A lysine on a helix of the target, with an aspartate, a proline and phenylalanines close by, gives this site its mix of charge and nonpolar surface. The target is a cAMP-binding domain from Pseudomonadota, of the kind found in CRP or in regulatory subunits of cAMP-dependent protein kinases. The binder is an antibody Fv, with its heavy chain (HC) and light chain (LC) each numbered sequentially.

Target sequence: MIAIMLSPFFIALQNFADAKERKLAEGQVLFQQGDKVDALFLVVSGEIRLIRYQADGSSITLQRTQAGSVLAEASLYSYHYHCHALAQRATCVSALPKETVIKYLQTDPKFAFNWSGYLAREVQQARFRSELLSLKTVAARLDAWLNWQGQALPAKGEWKVLAEQLGVSAEALYREIARRS

Starting design: VH: EVQLVESGGGLVQPGGSLRLSCAASGFTISNSDINWVRQAPGKGLEWVGEIGSENEYGTTHYAESVKGRFTISRDDSKNSLYLQMNSLKTEDTAVYYCARGVLYFALTDDPSYYENPWGQGTTVTVSS VL: DIVMTQTPLSLSVTPGQPASISCKSSQSLKTFLGVDLLNWVLQKPGQSPQRLIYEASKRDSGVPDRFSGSGSGTDFTLKISRVEAEDVGVYYCMQSLNGLTFGQGTKLEIK

The predicted pose of the binder on its target:
């Protein structure tokens, strides 16, 4: 799981002096669709779920953002949020003022370069997940995931999270792992 | 101890070519930005170019005065950098130094990454 | 390109007296992390350059505490509280925010 290993970019963002922490209870809203974008958020602990409501009133989960990740980074380039952000459990986020982030993107070349690198890695992850979900079997998804992550299963306590990443039930993943022993 | 040692300087005619080397010890060269800096006789220090660390994808940048003529490359197996200088001009005559860039973005507890020694340099003379 | 302007270009000091060198950059040297990427480098006669100060105010190992750096953003100062004979040389300010760019140098001599 990539969120377990903090990127150098995330670590640098955590050390930003003007960042403010916010604590959220389970179910509490961080922002709503249409709210003005005035901050970049880091998930320090817990989990944020990004949701968008459809025209028929149904909702879809766009992303689950866990500790160690930047939340809604594309929104720095928008005036208003395009989704709702809800705490899936007790969550702590760090808020960085948008205007300050934009200022340093313009004046600090190493920050700007690493921001671009971070975004490029997020695009790679999104493309990989799209390809992963097009595969028909648990075996194929697990093989693809192992190849991407360097051929090793995570610790057994992390297999439920792996099943979520693969878009399969925990039981289906456990059966497949057992079949391989 | 962190060290950078320049070599490969010499006398060359205008229009000629020369390759300088920068050997690193005490650290892995691909983990740092490395810069070439030169000093013409009786003049101040002038930046020539840089190669970024592996974390910055090894991108290169050059001073306008050398762009298109000079190329920086890295050989990780020898823990070394090179400055390939082509189409040399008399104004390229200088002592050439390599220097490690300032690390601020990749946070680390390793105190050797804050060391920034300069080597003795290597002298390039471009003269007919 | 970031332009570094250094004053004075020459300084003649009686031993034991203070010295001060000013450096001004054409744009802010402050990073996202709040540090200023301004360095002071000394080149003694016949020697290679050596860094004295980094991040505007932090002394390198082995640099005497009579050397101090200050300033932020675009305006920086190097101070030597009591100049000694071994301090003779050329002092450069150097930005490291985008490439490396040097001031013209300040030649420090003993009266």
């Amino acid at each position: 799981m990539i969120a377990i290993m903090l990127s150098p970019f995330f670590i640098a963002l955590q050390n930003f002096a003007d960042a403010k922490e916010r604590k959220l209870a389970e179910g509490q809203v961080l922002f709503q669709q249409g709210d003005k974008v005035d901050a970049l958020f880091l998930v320090v602990s817990g989990e944020i779920r990004l949701i968008r409501y459809q025209a028929d009133g149904s909702s879809i989960t766009l992303q689950r953002t866990q500790a160690g990740s930047v939340l809604a980074e594309a929104s720095l380039y928008s005036y208003h949020y395009h989704c709702h952000a809800l705490a899936q459990r007790a969550t702590c986020v760090s808020a960085l003022p948008k205007e300050t982030v934009i200022k340093y993107l313009q004046t600090d070349p190493k920050f700007a370069f690493n921001w671009s690198g971070y975004l490029a890695r997020e695009v790679q992850q999104a493309r990989f997940r799209s390809e992963l979900l097009s595969l028909k079997t648990v075996a194929a998804r697990l093989d693809a995931w192992l190849n991407w992550q360097g051929q090793a299963l995570p610790a057994k306590g992390e297999w439920k999270v792996l099943a979520e990443q693969l878009g399969v039930s925990a039981e289906a993943l456990y059966r497949e792992i057992a079949r391989r022993s | 101890e962190v060290q950078l040692v320049e070599s490969g300087g010499g006398l060359v005619q205008p229009g000629g070519s020369l390759r300088l080397s920068c050997a690193a010890s005490g650290f892995t060269i691909s983990n740092s930005d490395i810069n070439w800096v030169r000093q013409a006789p009786g003049k101040g220090l002038e930046w020539v170019g840089e190669i970024g660390s592996e974390n910055e994808y090894g991108t290169t940048h050059y001073a306008e005065s050398v762009k298109g003529r000079f190329t920086i490359s890295r050989d990780d197996s020898k823990n070394s950098l090179y400055l390939q200088m082509n189409s040399l001009k008399t104004e390229d005559t200088a002592v050439y130094y390599c220097a490690r860039g300032v690390l601020y973005f990749a946070l680390t507890d390793d105190p050797s990454y804050y060391e920034n020694p300069w080597g003795q340099g290597t002298t390039v003379t471009v003269s007919s | 390109d970031i332009v570094m302007t250094q004053t004075p270009l020459s300084l003649s000091v009686t031993p034991g007296q203070p010295a001060s060198i000013s450096c001004k950059s054409s744009q802010s040297l402050k990073t996202f992390l709040g540090v200023d990427l301004l360095n002071w480098v000394l080149q003694k006669p016949g020697q290679s350059p050596q860094r004295l100060i980094y991040e505007a105010s932090k002394r390198d190992s082995g640099v005497p505490d009579r050397f101090s750096g200050s300033g932020s953003g675009t305006d920086f100062t190097l101070k030597i509280s009591r100049v000694e004979a071994e301090d003779v040389g050329v002092y450069y300010c150097m930005q490291s925010l985008n490439g490396l760019t040097f001031g013209q140098g300040t030649k420090l001599e003993i009266k």

Every structure and binding outcome here comes from a modelled interface, not from measurement. Each round edits the best design so far, called the reference, which is initially the starting design.

## Round 1: HC Glu56

HC E56D shortens a CDR-H2 glutamate that forms a salt bridge with target Lys110 and rests against Phe113. After this edit, the binder is predicted to lose affinity relative to the reference. No reliable pose emerges, but the shorter side chain plausibly reaches both partners less well.

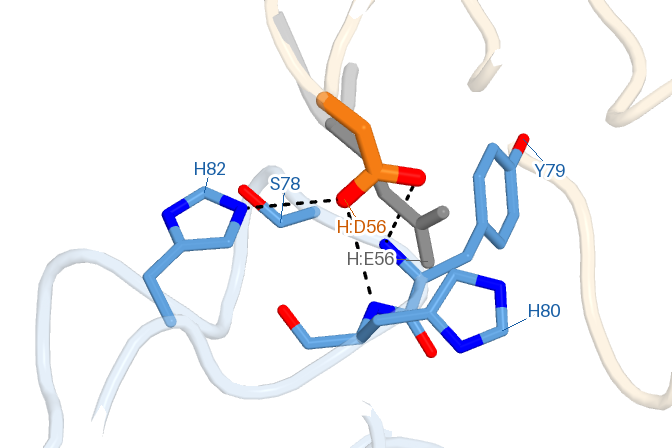
HC E56D, with the old binder laid onto the new pose, shows the old side chain in gray, the new in orange, and target Ser78, Tyr79, His80 and His82 in blue. Each close-up shows one of several predicted models, with close polar atoms joined by dashes; a bond that most other predictions lack is treated as absent in the text.

## Round 2: LC Asn98

LC N98D puts a charge on a CDR-L3 residue that lies against target Pro109. Taken alone, this variant may well bind less tightly than the reference, according to the prediction. Its placement is uncertain. A carboxylate probably costs more to desolvate than an amide, and proline offers no charge in return.

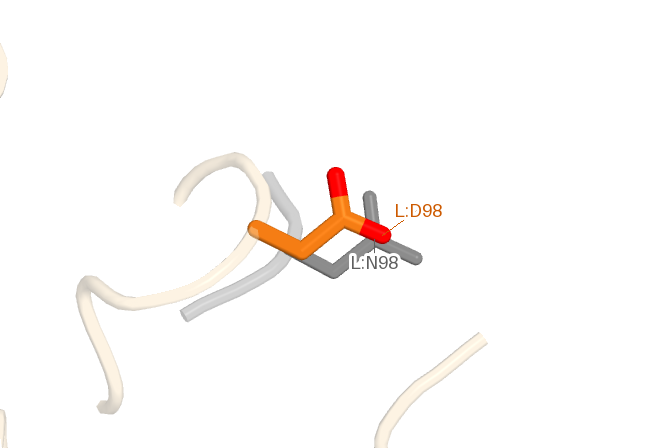
LC N98D is shown with the old binder laid onto the new pose.

## Round 3: HC Glu56

HC E56Y trades the glutamate that touches target Lys110 and Phe113 for an aromatic ring. With this edit, the binder is expected to bind more tightly, and the variant becomes the reference.

The salt bridge is gone, but the tyrosine lies against both target residues. Covering the lysine's hydrocarbon stem and the neighbouring ring seems to be worth more here than pairing charges, which also fits the result for the short aspartate.

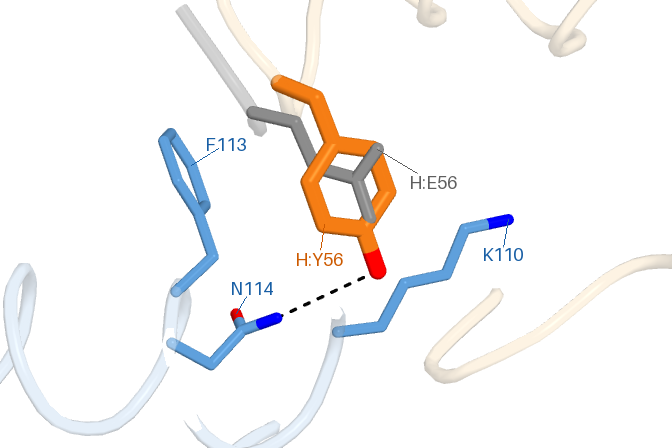
HC E56Y is shown with target Lys110, Phe113 and Asn114.

## Round 4: LC Leu97

LC L97N places a polar amide where a CDR-L3 leucine contacts target Asp108 and Pro109. The computed result is a large loss in affinity. With no dependable pose to inspect, the likely explanation is that asparagine cannot replace the leucine's nonpolar contact with the proline ring.

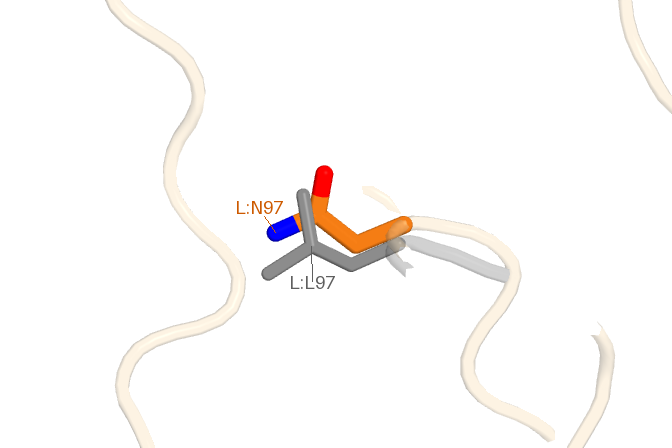
LC L97N is shown with the old binder superimposed on the new pose.

## Round 5: HC Asp33

HC D33Y replaces the CDR-H1 aspartate that forms a salt bridge with target Lys110. On its own, this edit is predicted to make binding far weaker than in the reference. The new contacts cannot be assigned with confidence. Either the lost charge or the added bulk could be responsible.

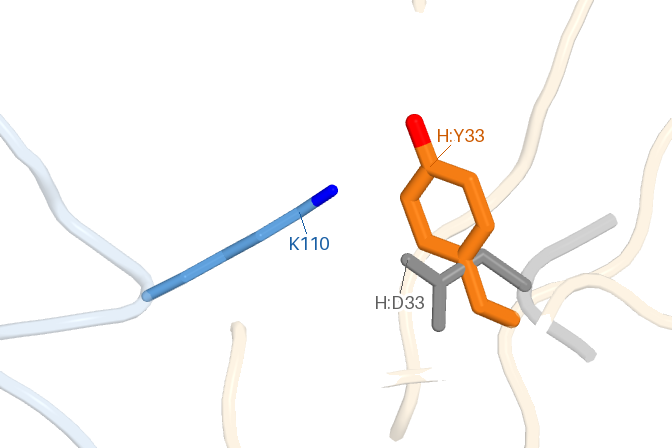
HC D33Y is shown beside target Lys110.

## Round 6: HC Asp33

HC D33F exchanges the same partner of target Lys110 for a ring without a hydroxyl. With it, the binder is expected to bind far less tightly, and again the pose is unresolved. The tyrosine's hydroxyl is therefore unlikely to explain the previous result, though size and charge remain entangled.

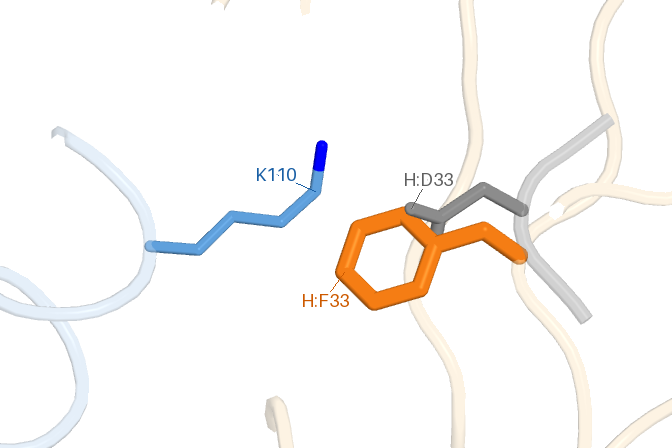
HC D33F is shown beside target Lys110.

## Round 7: HC Tyr104

HC Y104F removes the hydroxyl from a CDR-H3 tyrosine that hydrogen-bonds to target Asp108 and sits against both it and Lys110. After this edit, the modelled affinity falls far below that of the reference.

The variant has no trustworthy pose. Since only the hydroxyl differs, its hydrogen bond to the target aspartate is probably an important anchor.

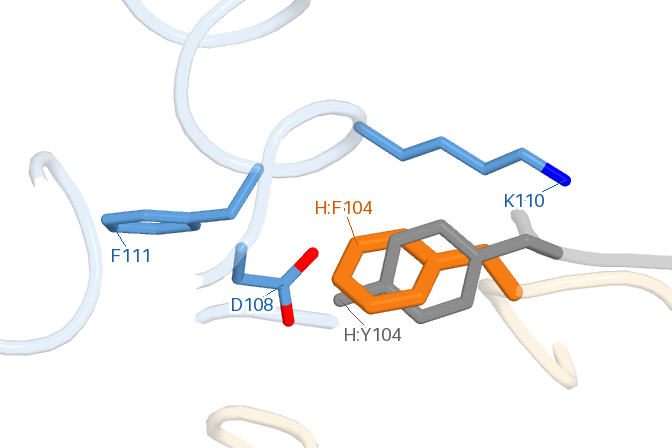
HC Y104F is shown with target Asp108, Lys110 and Phe111.

## Round 8: HC Tyr57, Val102 and Leu103

HC Y57L/V102Y/L103D alters two loops. In CDR-H2, Tyr57 leans on target Phe113. In CDR-H3, Val102 only grazes target Lys110, and Leu103 has no consistent partner. Taken together, the edits are predicted to give far tighter binding, and all three pass into the reference.

HC Leu57 keeps the contact with target Phe113, and HC Tyr102 still only brushes the lysine. HC Asp103 now lies against target Lys110, where its negative charge may help, although no salt bridge is modelled. None of these edits is tested separately, so the credit belongs to the set.

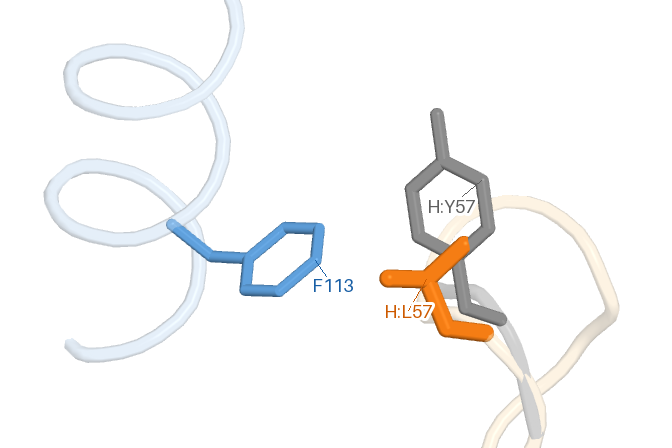
HC Y57L is shown beside target Phe113.

## Round 9: HC Asp33

HC D33L substitutes a branched, nonpolar side chain for the aspartate paired with target Lys110. With this edit, the binder is expected to bind about as tightly, and the reference keeps its aspartate.

The leucine makes no lasting contact with the target, so the salt bridge appears dispensable in this design. That points to bulk as the trouble with the aromatic rings. However, HC Asp103 is now present and may compensate for the missing charge.

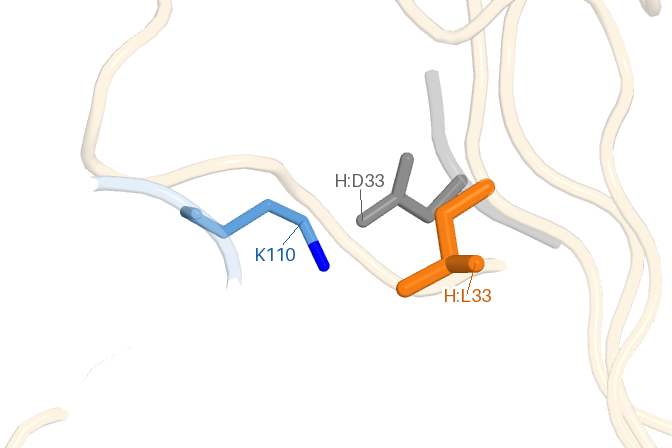
HC D33L is shown beside target Lys110.

## Round 10: HC Asp33, HC Phe105 and LC Leu97

HC D33Y/F105N is combined with LC L97I. In the reference, HC Asp33 pairs with target Lys110, and LC Leu97 touches target Asp108 and Pro109. HC Phe105, in CDR-H3, spans target Phe9, Ala12, Lys110, Phe111 and Asn114. After these edits, the binder shows a large predicted loss in affinity.

HC Tyr33 meets the lysine without a salt bridge, HC Asn105 touches only target Pro8, and LC Ile97 keeps target Asp108 but loses Pro109. HC Tyr104 gains a contact with target Phe111. The tyrosine at HC 33 is suspect from round 5, but lost nonpolar packing at the other two positions may also contribute.

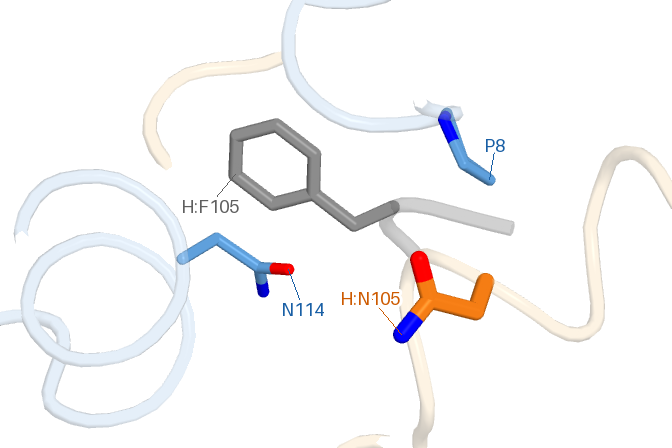
HC F105N is shown with target Pro8 and Asn114, the old binder laid onto the new pose.

## Round 11: LC Thr31

LC T31K introduces a long, positive side chain where a CDR-L1 threonine skims target Tyr104 and Asp108. Taken alone, this variant is predicted to bind far less tightly than the reference.

The new lysine makes a backbone hydrogen bond with target Tyr104, and LC Leu33 gains contact with target Asn15. Meanwhile, target Asp108 loses its backbone hydrogen bond with LC Phe32 and its contact with LC Leu97, and HC Tyr104 parts from target Lys110. The edit seems to unsettle the surrounding interface by more than it adds locally.

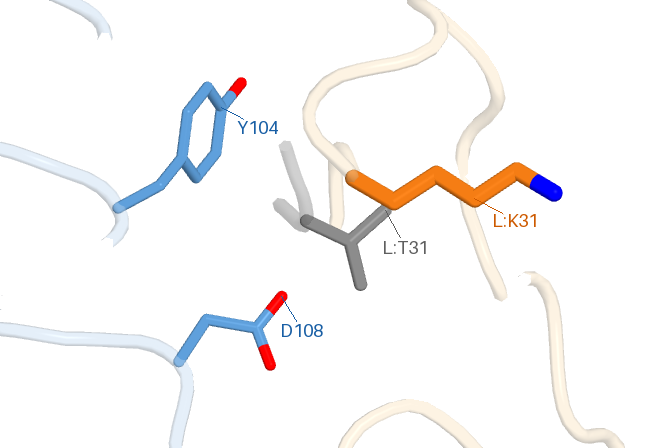
LC T31K is shown with target Tyr104 and Asp108.

## Round 12: HC Asn55

HC N55M changes a CDR-H2 asparagine in marginal contact with target Phe113. With this edit, the binder is expected to bind about as tightly, and the reference is unchanged. Methionine makes the same glancing contact, suggesting that the position is too peripheral for added hydrophobicity to matter.

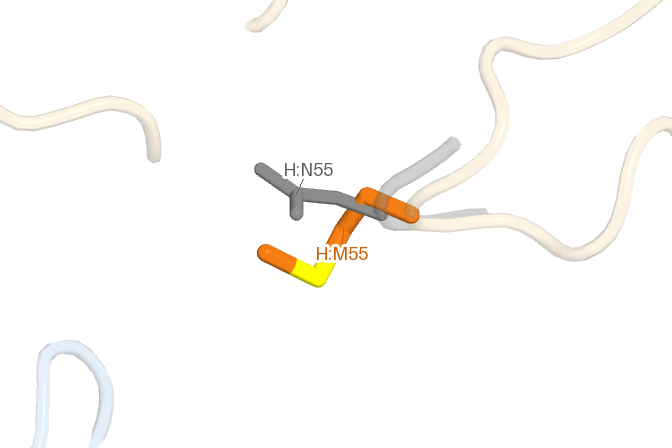
HC N55M is shown in close-up.

## Round 13: HC Tyr56

HC Y56W enlarges the ring that covers target Lys110 and Phe113 and, in the current reference, hydrogen-bonds to target Asn114. After this edit, the predicted affinity is roughly at parity with the reference, so tyrosine stays.

Tryptophan retains the packing and extends it to target Pro109, but gives up the hydrogen bond. The two effects may cancel.

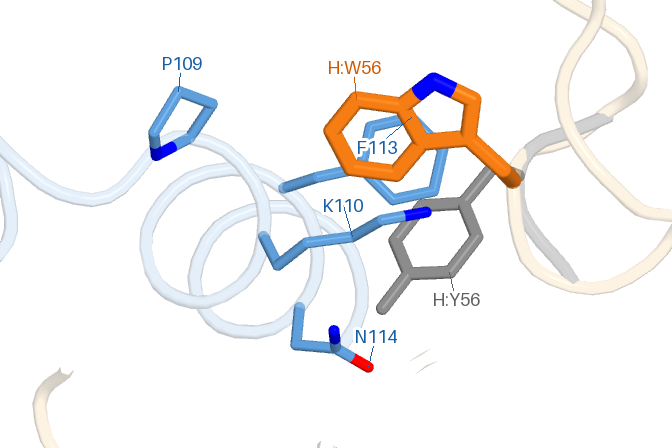
HC Y56W is shown with target Pro109, Lys110, Phe113 and Asn114.

## Round 14: HC Phe105

HC F105L puts a smaller nonpolar residue in place of the ring that contacts target Phe9, Ala12, Lys110, Phe111 and Asn114. As modelled, this variant may well bind more tightly, and it becomes the reference.

Leucine keeps only target Lys110 and Asn114, while LC Leu33 picks up target Asn15. The contacts do not readily explain the gain. Perhaps the smaller side chain lets the neighbouring loops settle more comfortably.

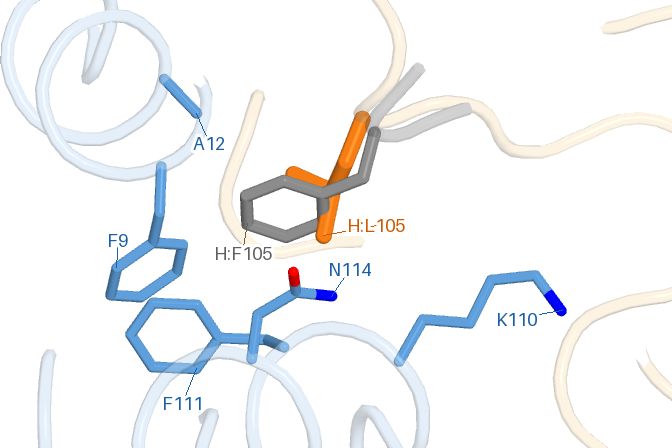
HC F105L is shown with target Phe9, Ala12, Lys110, Phe111 and Asn114.

## The resulting interface

The best design overall carries HC E56Y/Y57L/V102Y/L103D/F105L with an unchanged LC. It is predicted to bind far more tightly than the starting design, and its interface is modelled with confidence.

Final design: VH: EVQLVESGGGLVQPGGSLRLSCAASGFTISNSDINWVRQAPGKGLEWVGEIGSENYLGTTHYAESVKGRFTISRDDSKNSLYLQMNSLKTEDTAVYYCARGYDYLALTDDPSYYENPWGQGTTVTVSS VL: DIVMTQTPLSLSVTPGQPASISCKSSQSLKTFLGVDLLNWVLQKPGQSPQRLIYEASKRDSGVPDRFSGSGSGTDFTLKISRVEAEDVGVYYCMQSLNGLTFGQGTKLEIK

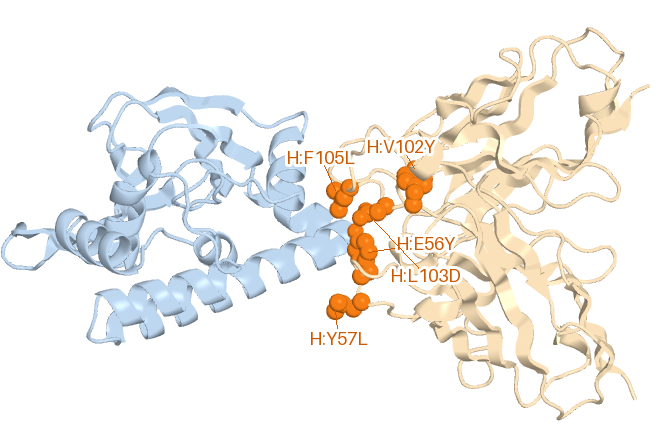
The whole final complex is shown with the target in pale blue, the binder in pale orange, and side chains that differ from the start as orange spheres.

The predictions favor a binder that surrounds target Lys110 with both acidic and nonpolar groups. HC Asp33 and Asp103 supply the acids, while tyrosine or tryptophan at HC 56 covers the lysine and target Phe113, which HC Leu57 also touches. HC Leu57, Tyr102 and Asp103 are supported only as a set. At HC 105, leucine is preferred to phenylalanine.

Around target Asp108 and Pro109, the predictions favor a hydrogen-bonding tyrosine at HC 104, leucine at LC 97 and neutral asparagine at LC 98. LC Phe32 sits among target Leu13, Phe16, Leu96, Tyr104 and Phe111, and LC Leu33 and HC Leu107 cover target Ala12. These positions appear suited to nonpolar side chains, though no edit tests them.

The changes to avoid, by these predictions, are an aromatic ring at HC 33, aspartate at HC 56 or LC 98, a polar amide at LC 97, lysine at LC 31, and removal of the hydroxyl from HC Tyr104.